Researcher: What is the target, and where is the site?

Modeller: It is an exonuclease from an unclassified member of the Cryomorphaceae, possibly just one domain of it. The site runs along an exposed strand and takes in nearby helices and loops.

Researcher: The target sequence is: MRHFAVDVETANNRRSSICQIGLVEVLDDRVVPVYSSLVRPPGNAYNYHNIRVHGIQPEDTRNSPTFEDVWPDIAAYFAHTVWAHNAPFDFGCLTATLEYYFLPVPTWKKGCTYRETRMGLKKACEHYGIFLLNHHDALADATACGEVLRRVRLERTPDGLRG

The starting design, a 72-residue minibinder, is: MQVHEIRFEYDGHEIVVIIWVSARGRASVRFLSVRIAIYVNPERRRRDGRDYTVVSFYHDEREIKSVELELR

Co-folded model of the target and the binder:
């Protein structure tokens, strides 16, 4: 059974404002990258607070693909179980963004590493000894989420079990 | 938007990626043929009045590839 991890960054307070997406595959023994894209959000509109968090600015996304352009490249991965750190947020954003573009919304098979750990991503990484470089970059955060998932599964697997 | 296909080998693994960069030097990457853990780091640089981005690829914190992509 294949597992993936996703992270999105948003440009403003609207859940349809995805401006970056990162996607990784989570294997038993490693996390491998799948996809990273800047995304031009609706109207290319940004709040100052959001820019301060992730550093993505309108000039970064002015010529980026829209989510409608990105979705065909990644939709098939969402037929599998996809994890996010605080899944209600990320899947809420994915749902709202697909609806904005009049695209069908899949029935999500989702997991939540926040629910499994009860820690924010940075604290979970510190807890598990995971090096989190470039926190608030979507691919970096998706990778970290996948590594947290790996560690949680190892903790819960009795000695000598397969992954 | 200028798209670049990058192919290289590391430790017996063929790595194929498609990269595009923003006007400010942030990178987007689609990984076509990757089965090892890779971290990607774009870094905006300036030389002789021109902006460019260095996109570095890491495995186990070791740089395994670096490419220069000229901005607009």

How do they meet?

Modeller: All structures and binding outcomes here come from computation, not measurement. The binder's third strand pairs with the target's, V29 to target S36 and F31 to target V34. Binder R24 and R30 form salt bridges with target D60 and D73, respectively. Each variant is built on the best design so far, the incumbent, and compared with it. Mutations always refer to the binder.

Researcher: Is predicted binding preserved, improved or reduced following V29M and I36P?

Modeller: Greatly reduced, with no reliable pose. V29 pairs with target S36 through its backbone, which methionine could also do. I36 only grazes target V32 and P33, but proline may distort its loop, making it the likelier culprit.

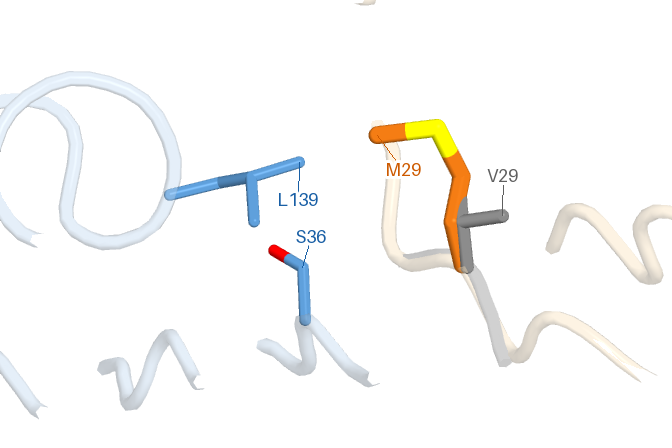
V29M near target S36 and L139, with the old side chain gray, the new one orange and target residues blue. Dashes in these pictures mark polar contacts in a single prediction; the discussion ignores those that don't recur across predictions.

Researcher: Are R30I and A37M an upgrade?

Modeller: No, a large predicted downgrade, with no credible placement. Binder R30 lies against target Y35 and reaches D73, and isoleucine has neither its length nor its charge. Methionine also adds bulk where loop residue A37 brushes target V31 and V32. Either could be responsible.

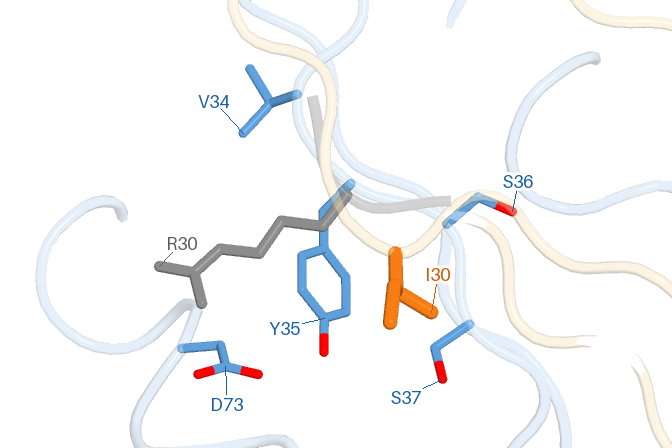
R30I overlaid on the incumbent's pose, near target Y35 and D73.

Researcher: Judge the W20A and R30Y variant: does binding drop?

Modeller: Yes, it drops steeply in the prediction, and the pose becomes uncertain. Tyrosine removes the positive charge beside target D73. W20, on the second strand, only skims target Y35 through S37 and P65, though losing so large a ring might unsettle the binder's own sheet.

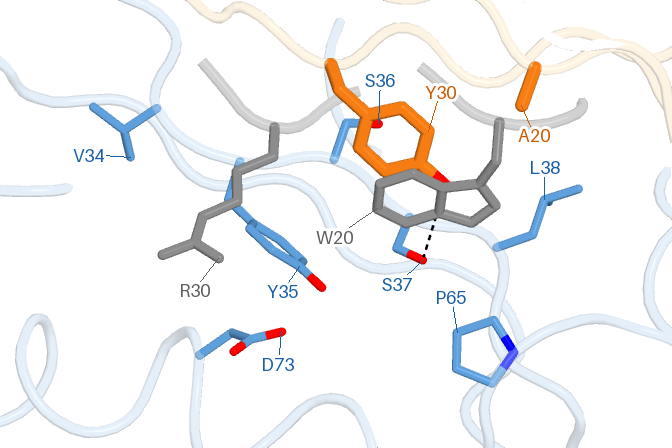
R30Y and W20A near target Y35, S37, P65 and D73.

Researcher: With R35A and I38Y, is binding tightened or loosened?

Modeller: Much loosened, by the look of the prediction, which settles on no pose. Alanine gives up binder R35's salt bridge to target E25, although the backbone hydrogen bond to target R30 needs no particular side chain. Tyrosine may be too bulky where I38 grazes target P33.

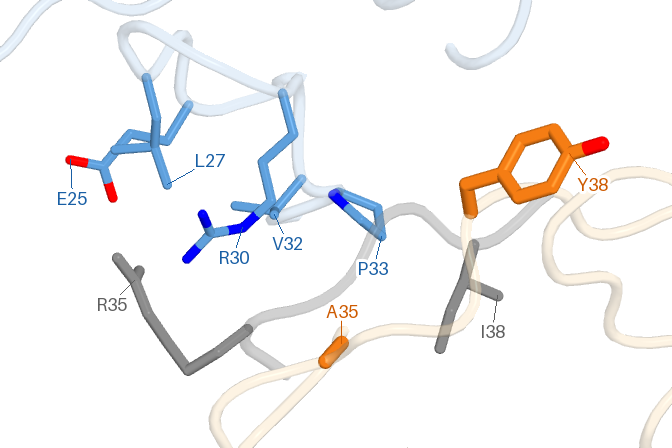
R35A and I38Y overlaid on the incumbent's pose, near target E25, R30 and P33.

Researcher: Would W20V with I36L be considered affinity-maturing?

Modeller: No, predicted affinity erodes badly, and no dependable complex emerges. Both original residues touch the target only lightly, so contacts explain little. Losing the tryptophan, or the branching next to the backbone at position 36, might alter the binder's shape.

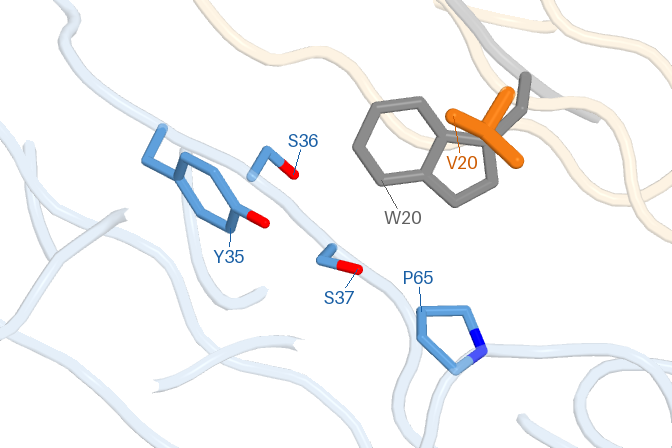
W20V overlaid on the incumbent's pose, near target Y35, S36, S37 and P65.

Researcher: Does the I38F and E61R variant retain, exceed or fall short of the incumbent's binding?

Modeller: It is predicted to fall far short, without a trustworthy pose. These loop positions lie at the fringe of target P33 and F131, respectively. A second aromatic at 38 faring badly suggests that a ring fits poorly there, though neither is tested alone.

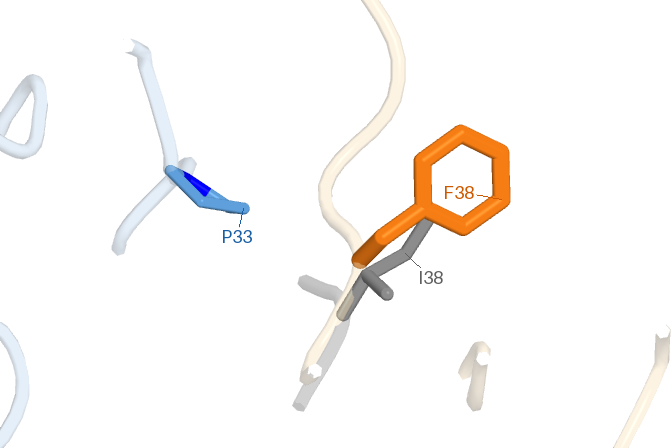
I38F beside target P33.

Researcher: What do S28Y and R30Y do to binding: preserve, improve or reduce it?

Modeller: They reduce it sharply in the model, leaving the placement unresolved. Binder S28 tucks against target S37 and hydrogen-bonds to the backbone of L38. Tyrosine could crowd that close approach, while position 30 again loses its charge.

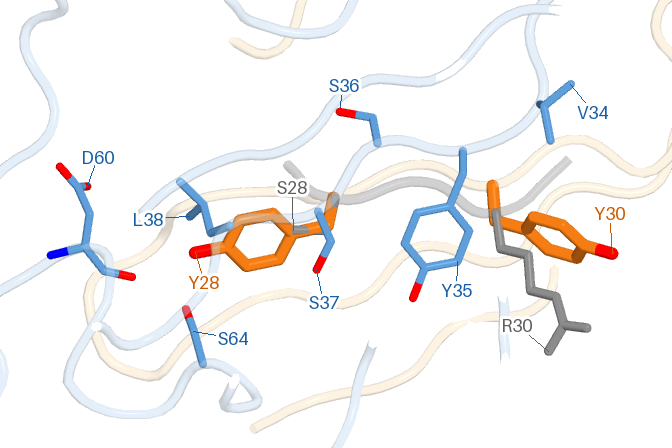
S28Y and R30Y overlaid on the incumbent's pose, near target Y35, S37 and L38.

Researcher: Is A27G with R30Q an upgrade?

Modeller: No, a severe downgrade by prediction, with no convincing pose. Glutamine is long and polar but neutral, so it may be a poor stand-in beside target D73. A27 has only a glancing contact with target S36, but glycine could make the pairing strand too flexible. The starting design remains the incumbent.

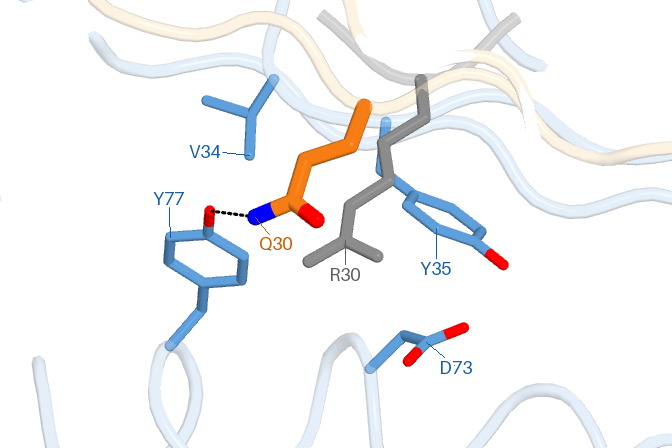
R30Q near target Y35, D73 and Y77.

Researcher: Take S22Y and V29M: does binding drop?

Modeller: No, predicted binding climbs a long way. On the second strand, S22's hydrogen bond to target D60 gives way to tyrosine packing against target L38 and S64, plausibly burying more surface. M29 keeps the backbone pairing with target S36. Binder R24, R26 and S28 gain hydrogen bonds to target Q57, the G55 backbone and S37, respectively. Both mutations carry forward, and methionine's acceptability here points to proline as the earlier problem.

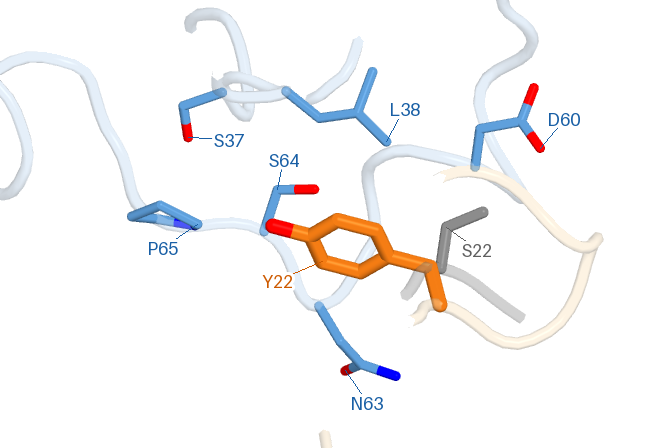
S22Y near target L38, D60 and S64.

Researcher: Do M29A and I36M tighten or loosen binding?

Modeller: They seem to loosen it greatly, and the model loses its hold on the pose. Alanine could still pair with target S36 but favors strands less. Methionine at 36, next to target R30, V32 and P33, lacks isoleucine's branching. Either might weaken the binder's local structure.

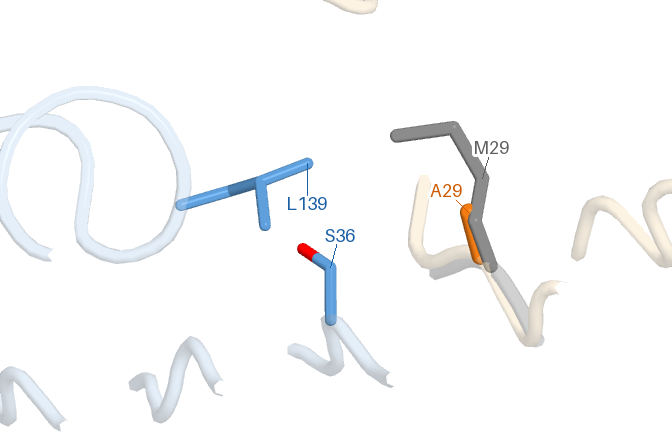
M29A near target S36 and L139.

Researcher: Would Y22R and Y39V mature affinity?

Modeller: No, they erode computed affinity heavily, and no pose is secure. Y22 rests on target L38 and S64, and Y39, on the fourth strand, on target L133. Removing both rings probably strips packing from both ends of the site.

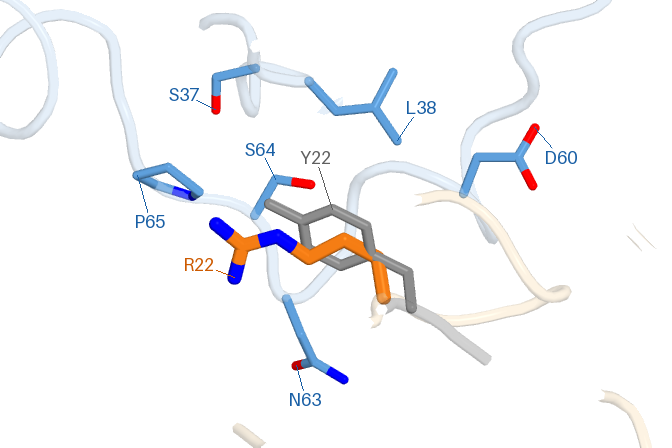
Y22R near target L38, D60 and S64.

Researcher: With A37G and E61R, does binding match, exceed or fall short of the incumbent's?

Modeller: It exceeds it in the prediction. Where E61 merely brushed target F131, arginine packs against the ring and hydrogen-bonds to the backbone of target G129, a job suited to its long, donor-tipped side chain. G37 stays peripheral, near target R30 and V31. Binder Y39 gains packing on target F131 and L132, and binder V34 on target V32, while S28 loses its bond to target S37. This pair joins the incumbent.

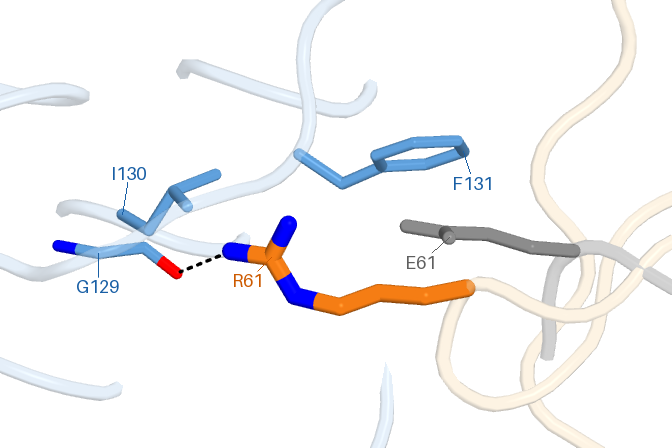
E61R near target G129, I130 and F131.

Researcher: Following R35D and N41H, is binding preserved, improved or reduced?

Modeller: Improved, according to the model. On the fourth strand, histidine keeps N41's packing on target L133 and adds packing and a hydrogen bond with target N134, which Y39 now bonds to as well. D35 retains the backbone bond to target R30, and its negative charge may suit that neighbor. Binder R24 gains a salt bridge to target E59, while F31 leaves target L139. Both mutations stay.

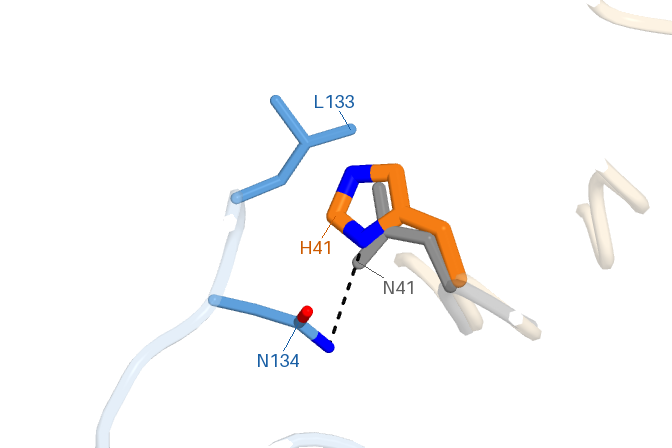
N41H beside target L133 and N134.

Researcher: Do A23P and A27V make an upgrade?

Modeller: Yes, a predicted upgrade, though their own contacts don't explain it. Position 23 has no lasting target contact, and 27 just grazes target L38 either way. Proline may stiffen the loop and valine steady the strand. Binder M29 and R30 gain packing on target S36 and D73, while R24 and R44 lose salt bridges to target E59 and D60. This becomes the incumbent.

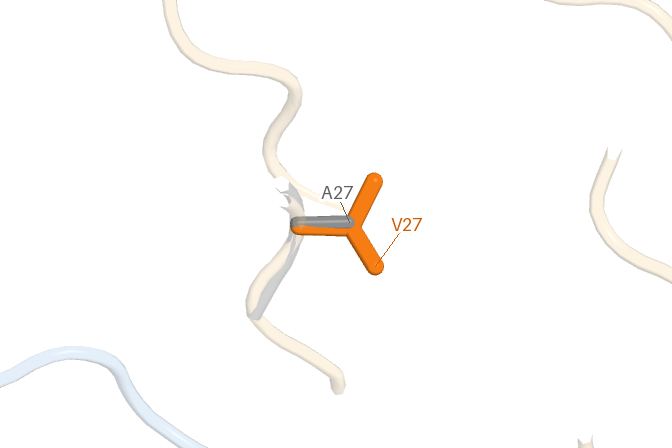
A27V, with no target residue close enough to be drawn.

Researcher: Judge I36V with K65H: does binding drop?

Modeller: No, it holds steady in the model, so the incumbent stays. Valine keeps the light touch on target R30, V31 and V32, and position 65, on the sixth strand, makes no persistent contact. Unlike proline, leucine or methionine, valine shares isoleucine's beta branching, which may be what this loop needs.

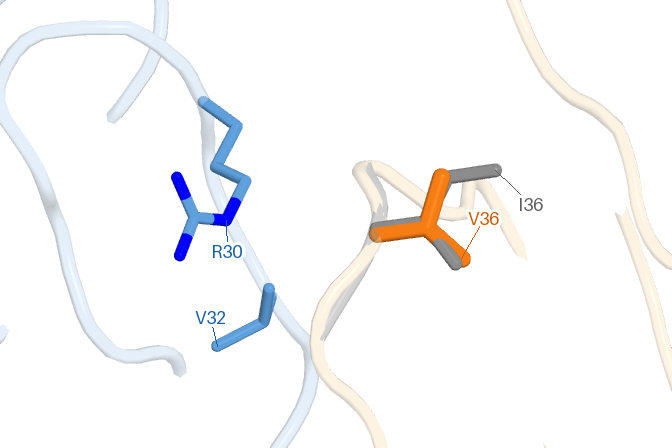
I36V near target R30 and V32.

Researcher: With R30K and I38L, is binding tighter or looser?

Modeller: Seemingly neither, as predicted, and neither mutation is kept. Lysine still lies on target Y35 but loses the salt bridge to D73, so that bridge looks dispensable here, although positive charge may still matter. Leucine keeps the packing on target P33 and adds a backbone bond to target V31. Binder F31 regains target L139 as V40 loses it.

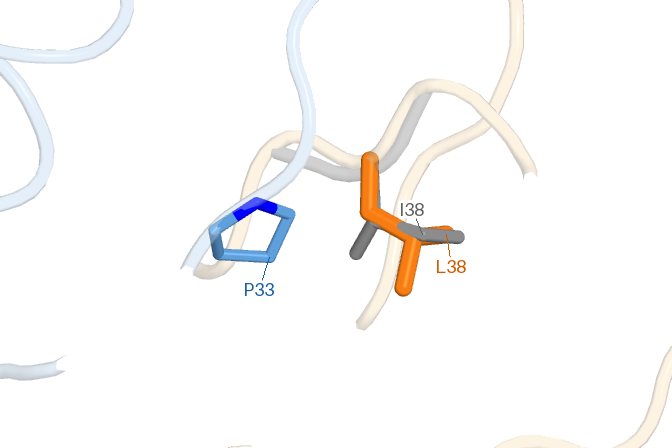
I38L beside target P33.

Researcher: Would D35R and R61G count as affinity-maturing?

Modeller: No, they erode predicted affinity. Glycine loses the bond to target G129 and most of the contact with F131. Position 35 keeps its backbone bond but again sets a positive charge near target R30. Binder Y39 and H41 also lose their hydrogen bonds to target N134, so that end of the interface appears to slacken.

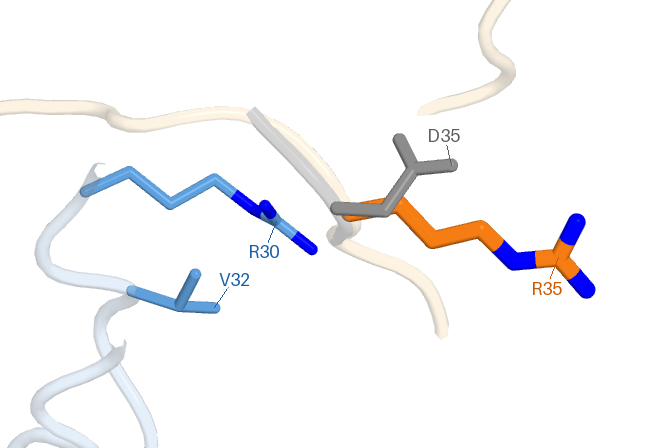
D35R near target R30 and V32.

Researcher: Does the I36V and E43Q variant retain, exceed or fall short of the incumbent's binding?

Modeller: It is expected to retain it, which leaves the incumbent in place. Valine again skims the same target residues, and position 43, on the fourth strand, has no stable contact, charged or neutral. Binder H41 loses its bond to target N134 and F31 picks up target L139, with little net effect.

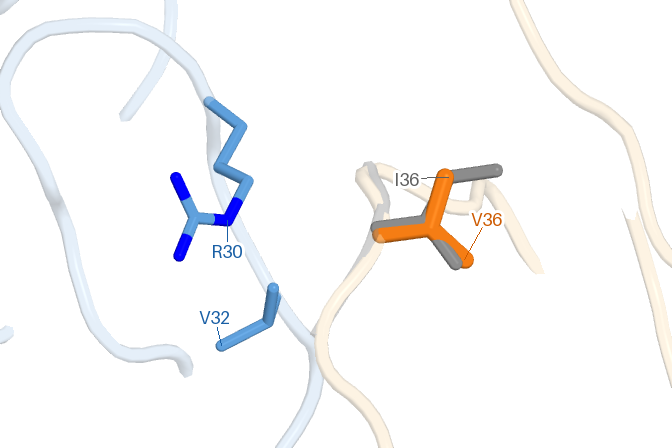
I36V alongside target R30 and V32.

Researcher: Is binding preserved, improved or reduced following Y22S and R61G?

Modeller: Greatly reduced, the prediction says. Serine only brushes target L38 and D60 where tyrosine packed, and glycine again gives up the hold on target G129 and F131. Binder R26 loses its bond to target G55 and its salt bridge to D60. This fares worse than the other R61G variant, suggesting that Y22 matters, perhaps partly by positioning R26.

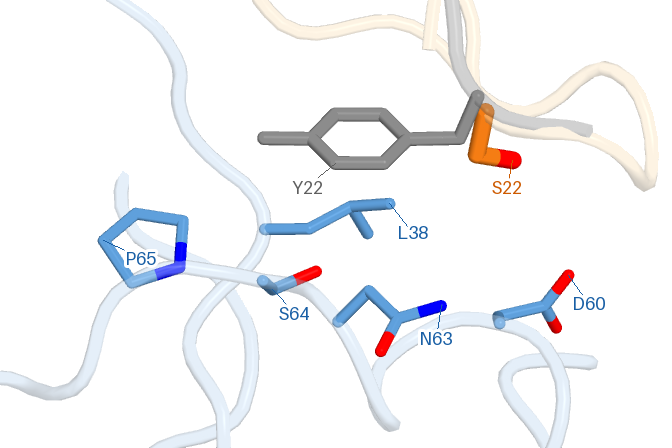
Y22S near target L38, D60 and S64.

Researcher: Which design is best overall?

Modeller: The one carrying S22Y, A23P, A27V, V29M, R35D, A37G, N41H and E61R. It is predicted to bind far better than the start, with a confidently modelled interface.

Its sequence is: MQVHEIRFEYDGHEIVVIIWVYPRGRVSMRFLSVDIGIYVHPERRRRDGRDYTVVSFYHDRREIKSVELELR

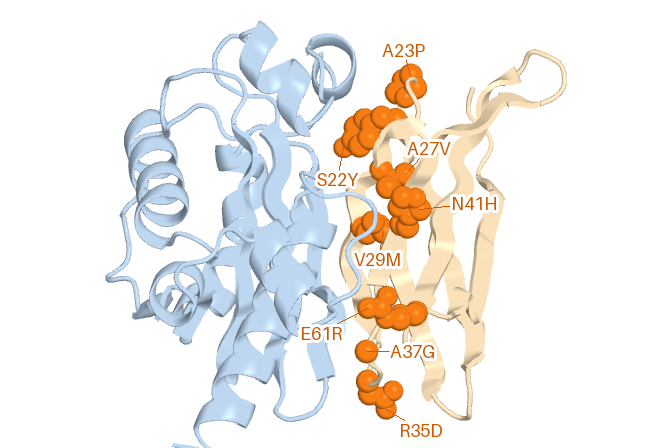
The whole final complex, with the target pale blue, the binder pale orange and side chains that differ from the start as orange spheres.

Researcher: What does this target want from a binder?

Modeller: The predictions favor a strand pairing with target V34 and S36 through binder F31 and M29, with small, polar S28 beside target S37 and a long, positive side chain at 30 over target Y35. At one end, they favor an aromatic at 22 against target L38 and S64, with R26 reaching target G55 and D60. At the other, they favor side chains that both pack and hydrogen-bond, namely Y39, H41 and R61, along the target loop from G129 to N134. Between these, the binder's loop does best with aspartate at 35, a beta-branched residue at 36, little bulk at 37 and an aliphatic residue at 38.

Because mutations come in pairs, individual credit remains an inference. With that caveat, the predictions favor avoiding a neutral residue at 30, rings at 28 or 38, glycine at 61, and the loss of the aromatics at 20, 22 and 39.